Mutating a nanobody against a Pseudomonadaceae HTH protein

The target is a DNA binding HTH domain-containing protein from Pseudomonadaceae.

Target sequence: MGLSSPNIEAAPAGQSLGEQMEAFEAQCLRAALRQHGGAINAVMEALQLPRRTLNEKMQRHGLVREEFVGRE

Starting nanobody, numbered sequentially along the chain: QVQLVESGGGLVQAGGSLRLSCAASGSISGISFMGWYRQAPGKERELVAAISLRIELTYYADSVKGRFTISRDNAKNTVYLQMNSLKPEDTAVYYCAAVDLEHDKIYWGQGTQVTVSS

In silico complex, binder last:
């Protein structure tokens, strides 16, 4: 995990508690998508989330499966 | 339905170490990740460290990177925060939190005081 991306490494000063939780949620989703190359069924199993819930969370956080596919 | 019990707080000299524990009980199978927040007097509560219970992923605030380590013991349903090289600015109440991602639910412990004297 690495880089200086501002996505989740530190919550910005002044963020509400709910926003900090959503930022870590997004990082969990992003990490699982990255680890599995965008394979939704594998991400569902890894995070133990139903498909509908995973889709809703991906959409809320602006995560697009195609960005994680290895060949793009 | 989830109870979180923190322990390990206390008074320590600057440069010292403490290890916080958070034991989870109840309906814990749905918990997706756990973390530690802290709140210093007059400041907002901030996320210090978090660990996923599903995948290999941890998070640390920039202010604690390299000094704090979060870990878990699955057999005991317990999460630990090892705090090394403590500074007076680490003084705060530390809260354990557990999150159920499927149901968007957050559970909080009652907090444990950490005081770092210079």
């Amino acid at each position: 995990m690495g880089l200086s991306s501002p996505n989740i490494e530190a919550a910005p000063a002044g963020q509400s508690l709910g926003e900090q939780m959503e930022a870590f949620e997004a990082q969990c989703l992003r990490a699982a998508l990255r680890q599995h190359g965008g394979a939704i069924n594998a991400v569902m199993e890894a995070l133990q989330l139903p498909r509908r819930t995973l889709n809703e969370k991906m959409q809320r956080h602006g995560l697009v499966r195609e960005e994680f596919v290895g060949r793009e | 339905q989830v109870q979180l019990v923190e322990s390990g707080g206390g008074l320590v000299q600057a440069g010292g170490s403490l290890r916080l524990s958070c034991a989870a009980s109840g309906s814990i199978s749905g918990i997706s990740f756990m973390g530690w927040y802290r709140q210093a007097p007059g400041k907002e509560r901030e996320l210090v460290a978090a660990i996923s219970l599903r995948i290999e992923l941890t998070y640390y605030a920039d202010s604690v990177k390299g000094r704090f380590t979060i870990s878990r013991d699955n057999a005991k349903n317990t999460v630990y925060l090892q705090m090394n090289s403590l500074k007076p600015e680490d003084t705060a109440v530390y809260y354990c939190a557990a999150v159920d991602l499927e149901h968007d639910k957050i559970y909080w412990g009652q907090g444990t005081q950490v005081t770092v004297s210079s």

All structures and binding effects described here are predicted by computation, and none is measured.

1. Q: What does L101E, in the binder's CDR3, do to the starting design? A: It gives a poorer predicted binder. L101 rests against target E25 and makes a backbone hydrogen bond to target K57. The mutant cannot be placed reliably, so its contacts are unknown, but glutamate could plausibly repel E25. The starting sequence remains the working design.

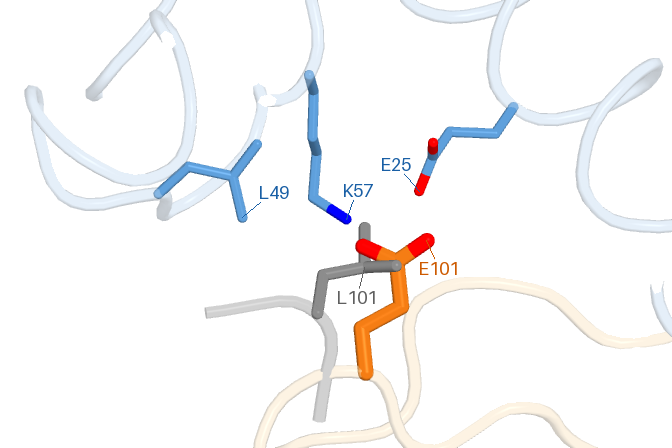
L101E beside target E25, L49 and K57, with the old side chain gray, the new one orange and target residues blue. Throughout, dashed lines are the polar contacts of just the one model drawn; the text follows the consensus of the predictions, so the two can differ.

2. Q: How does Y59H in CDR2 fare? A: Predicted binding is about the same, and the mutation is not kept. Tyrosine touches target A10, whereas histidine meets target F24 and hydrogen-bonds to Q27. Binder I55 also loses target A32, so gains and losses may cancel.

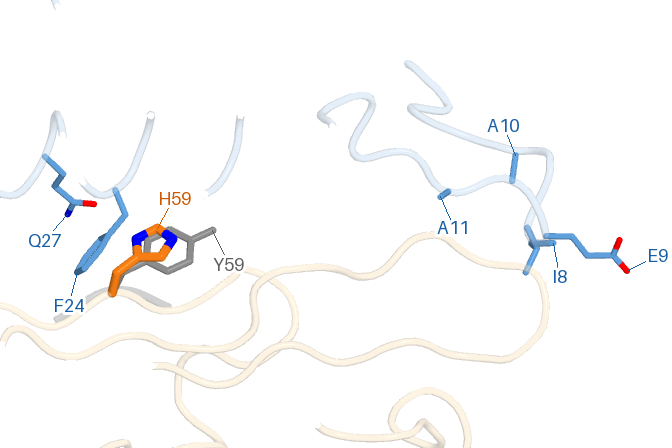
Y59H with target I8 to A11, F24 and Q27.

3. Q: What follows from L101D, which puts a shorter acid in CDR3? A: The design is less likely to bind, by the model, and is dropped. No dependable pose emerges. Like glutamate, aspartate probably suits the spot beside target E25 less well than uncharged leucine.

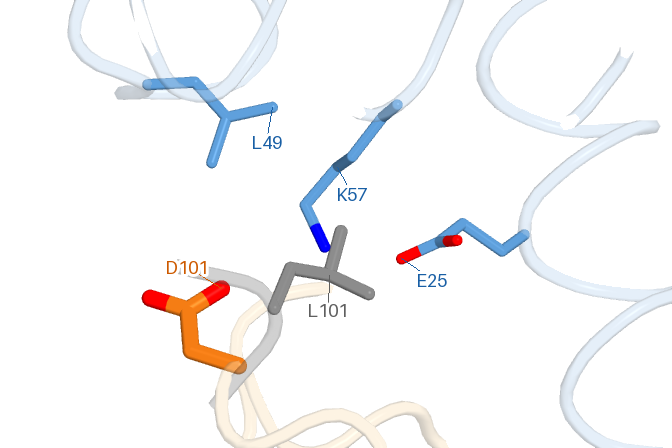
L101D near target E25, L49 and K57.

4. Q: What about a large aromatic side chain there, L101W? A: The prediction hardly moves, so L101 stays. In a shifted pose, tryptophan keeps leucine's contacts, hydrogen-bonds to target E25 and reaches target C28, L29, L47 and L49. The site appears to tolerate bulk better than negative charge, though the extra contacts bring no clear benefit.

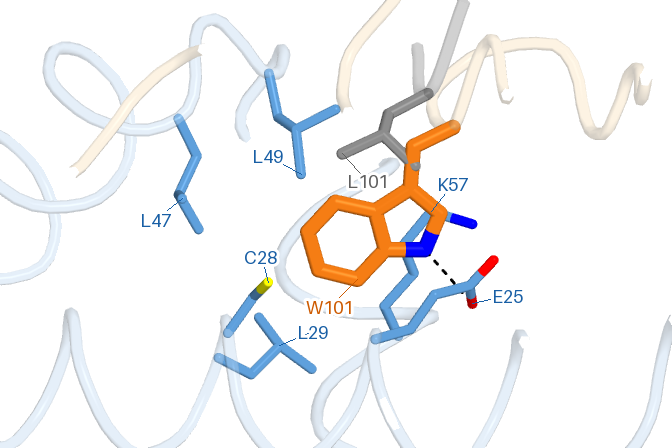
L101W among target E25, C28, L29, L47, L49 and K57.

5. Q: What is the effect of D104P in CDR3? A: A poorer predicted binder results, and D104 is retained. The aspartate forms a salt bridge with target K57, despite lying near the acidic target E25. Proline cannot form that bridge and restricts the backbone. Either could matter, but its pose is too uncertain to tell.

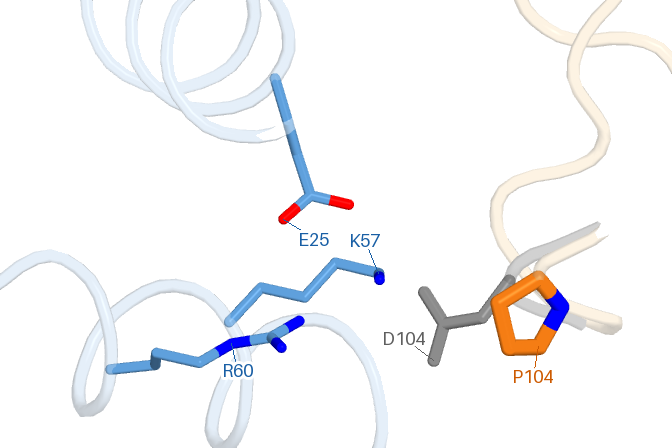
D104P with target E25, K57 and R60.

6. Q: And if D104K reverses the charge? A: This design is less likely to bind, by the model, and is set aside. Lysine might complement target E25, but it would also face the positive target K57. With no trustworthy pose for either replacement, the simplest inference is that the aspartate's salt bridge outweighs its repulsion from E25.

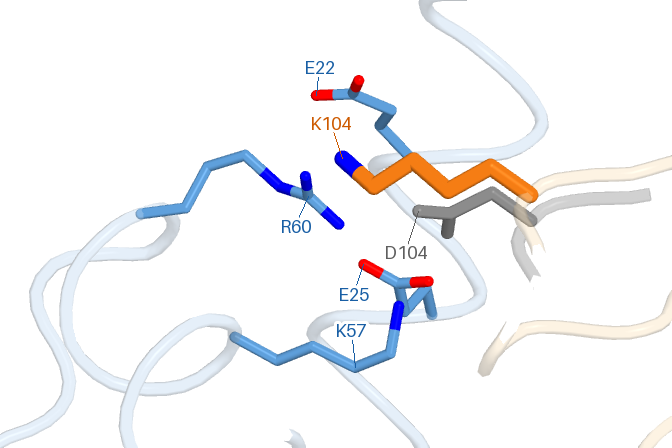
D104K laid onto the earlier design's pose, with target E22, E25, K57 and R60.

7. Q: How does the nanobody respond to F33L in CDR1? A: It becomes a better predicted binder, and this is now the working design. Phenylalanine lies against target F24 and C28, while leucine lies against F24 and E25. The pose shifts, bringing binder L47 onto target M21 and giving up several contacts, including binder R45's backbone hydrogen bond to target Q20. A smaller hydrophobic side chain may let the target helix settle more comfortably.

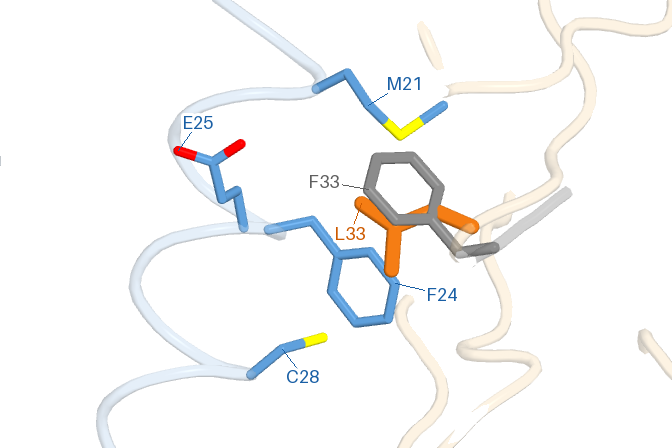
F33L beside target M21, F24, E25 and C28.

8. Q: What do R54K and I55V do together in CDR2? A: They make a poorer predicted binder, and neither is kept. Arginine contacts target L47 and Q48, hydrogen-bonding to the latter, while lysine only touches Q48. Valine trades isoleucine's contacts with target C28 and L47 for A46 as the pose shifts. Losing target L47 may be the cost, but this design cannot apportion it between the mutations.

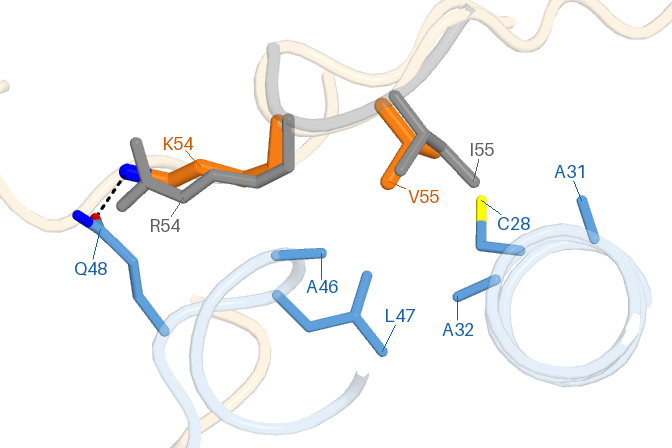
R54K and I55V with target C28, A46, L47 and Q48.

9. Q: Where does the CDR2 pair I55K and Y59S lead? A: By the model, the design is less likely to bind, so both are discarded. In a shifted pose, K55 leaves target C28 and L47 for A46 and a salt bridge with E45. S59 hydrogen-bonds to target Q27, replacing a tyrosine that in the working design rests on target F24. The new polar links apparently fail to repay the lost hydrophobic packing.

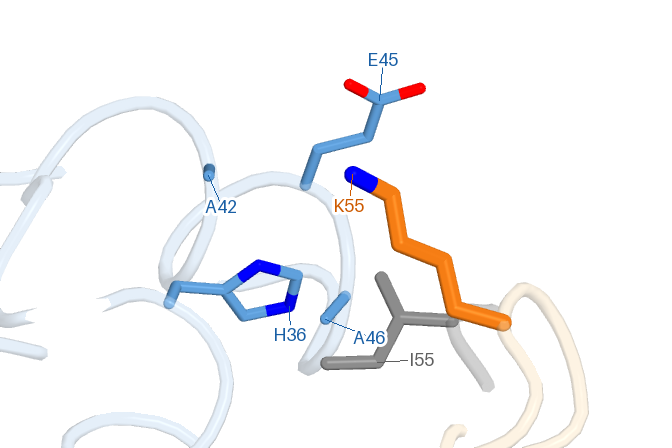
I55K with target H36, A42, E45 and A46, the old binder laid onto the new pose.

10. Q: What comes of combining L57Q in CDR2 with I106F in CDR3? A: The result is a better predicted binder, and both mutations join the working design. Glutamine keeps leucine's packing against target F24 and C28, adds A31 and turns a simple contact with Q27 into a hydrogen bond. Binder T58 gains a backbone hydrogen bond to Q27 too. F106 reaches target M21, where I106 no longer has a steady contact. Either mutation, or both, could be responsible.

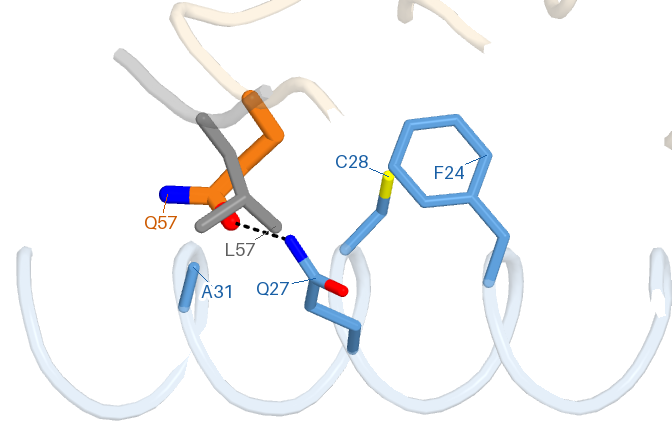
L57Q among target F24, Q27, C28 and A31.

11. Q: What does R54K do on its own? A: It yields a far poorer predicted binder, so R54 stays. Lysine still touches target Q48 but loses the hydrogen bond to it and the contact with target L47. The pose shifts, and binder Y37 and R45 part from target L17, suggesting that arginine helps position the whole interface.

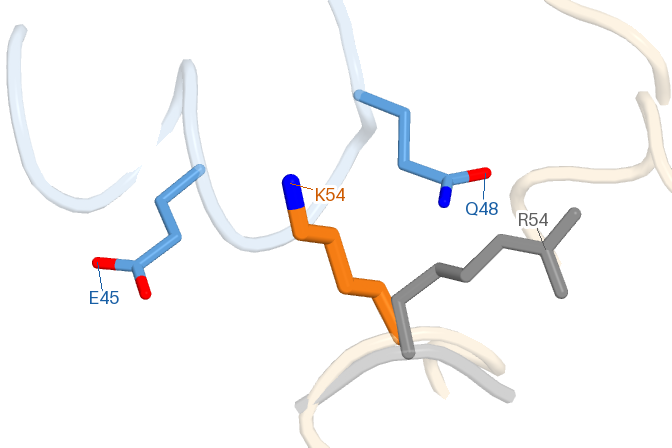
R54K with target E45 and Q48, the old binder laid onto the new pose.

12. Q: How does S32N in CDR1 affect the working design? A: The mutant is more likely to bind, by the model, and is carried forward. Serine has no lasting target contact, while asparagine hydrogen-bonds to the backbone of target L47. Binder L101 also gains target L49. The longer amide probably spans a gap that serine cannot.

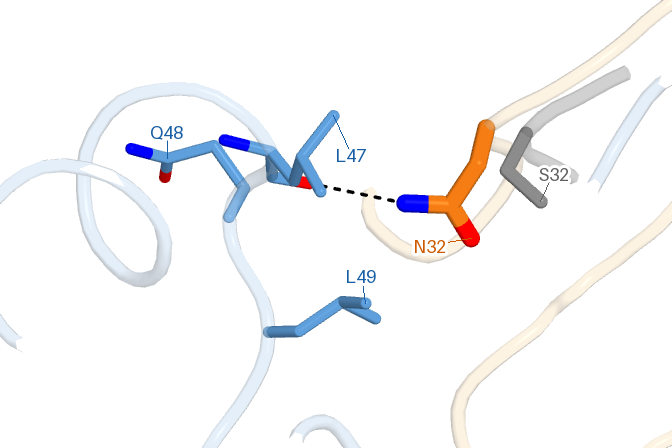
S32N beside target L47, Q48 and L49.

13. Q: With binder N32 in place, what does R54K do? A: The design is a far poorer predicted binder and is not adopted. Lysine again keeps target Q48 and loses target L47 as the pose moves. Here arginine has no hydrogen bond to Q48 to lose, so its reach across L47 is the likelier common explanation.

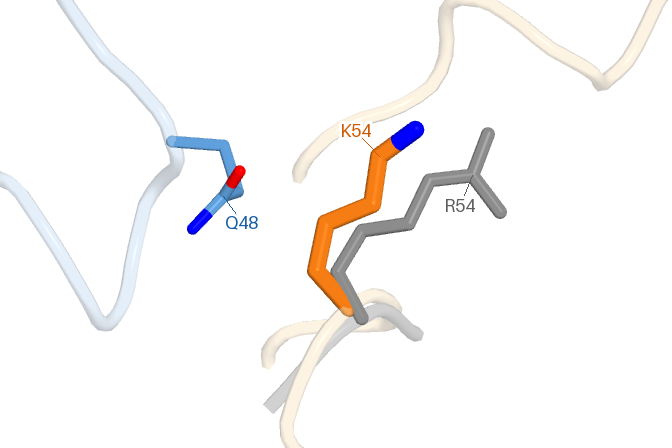
R54K with target Q48, the old binder laid onto the new pose.

14. Q: What happens with Q57V in CDR2? A: Binding becomes much less likely, by the model, and Q57 is retained. Valine touches target A31 and A32 but gives up F24, C28 and the hydrogen bond to Q27. In the shifted pose, binder L33 loses target M21 and E25. A short, branched side chain seems unable to replace glutamine's length and polar tip.

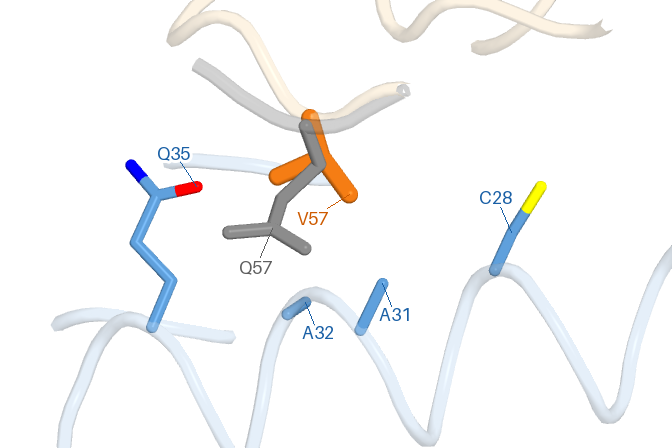
Q57V with target C28, A31, A32 and Q35, the old binder laid onto the new pose.

15. Q: What if Q57V comes with K105T in CDR3? A: This is a far poorer predicted binder than the working design, and neither mutation is kept. The pose shifts, and of glutamine's partners valine retains only target A31. K105 merely grazes target E9, and threonine finds no stable partner. Since Q57V alone is so costly, it probably accounts for the result.

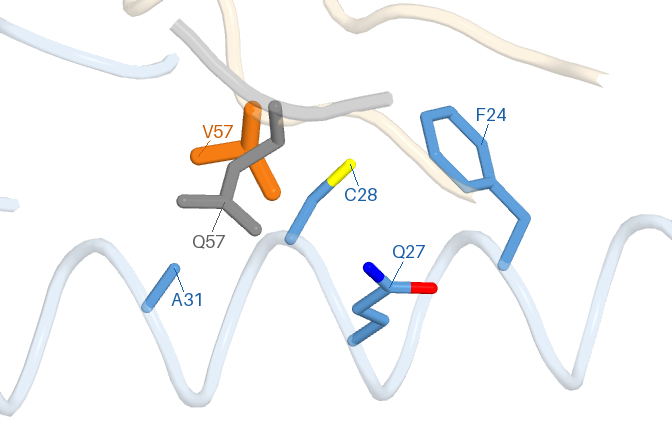
Q57V near target F24, Q27, C28 and A31.

16. Q: How does A50L in CDR2 turn out? A: The design is much less likely to bind, by the model, so A50 stays. Alanine sits against target M21 and F24, while leucine meets target C28 in a different pose. The original arrangement probably has room for little more than a methyl group.

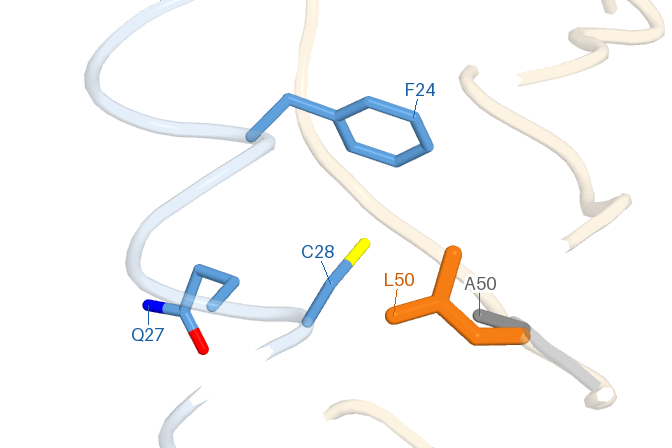
A50L with target F24, Q27 and C28, the old binder laid onto the new pose.

17. Q: What does the neighbouring mutation I51V change? A: Predicted binding is essentially unchanged, and I51 stays. Both side chains only brush target F24, so removing a carbon presumably matters little to the interface.

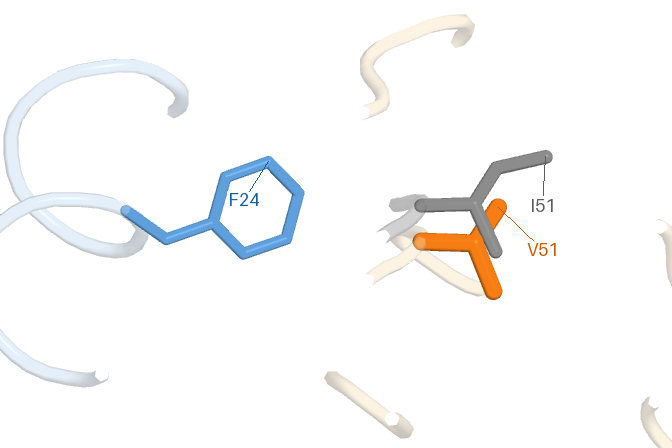
I51V with target F24.

The best design carries S32N, F33L, L57Q and I106F. It is a far better predicted binder than the start, and its interface is modelled with confidence.

Final sequence: QVQLVESGGGLVQAGGSLRLSCAASGSISGINLMGWYRQAPGKERELVAAISLRIEQTYYADSVKGRFTISRDNAKNTVYLQMNSLKPEDTAVYYCAAVDLEHDKFYWGQGTQVTVSS

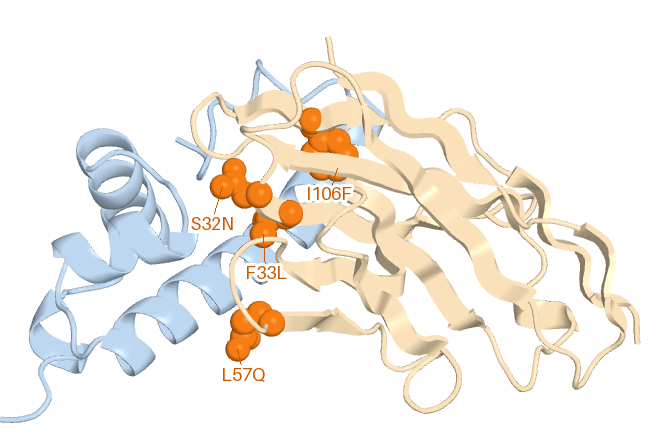
The whole final complex, with the target pale blue, the binder pale orange and side chains that differ from the start as orange spheres.

The predictions favor a binder that covers target L17, M21, F24 and C28 with well-fitted, largely hydrophobic contacts. Framework Y37, R45 and W108 meet target L17, while binder L33, L47, A50, V99 and F106 gather around target M21. Size matters here: leucine is preferred to phenylalanine at binder position 33, and alanine to leucine at 50.

Around that patch, they favor polar side chains long enough to reach their partners: binder N32 to the backbone of target L47, binder Q57 to target Q27, and binder R54 across target L47 and Q48. Binder D104 supplies an acid for target K57 and R60, while binder I55 and Y59 add packing.

In the binder, the predictions argue against acids at 101, proline or lysine at 104, lysine at 54, valine at 57, leucine's bulk at 50, and trading the packing at 55 and 59 together for polar contacts.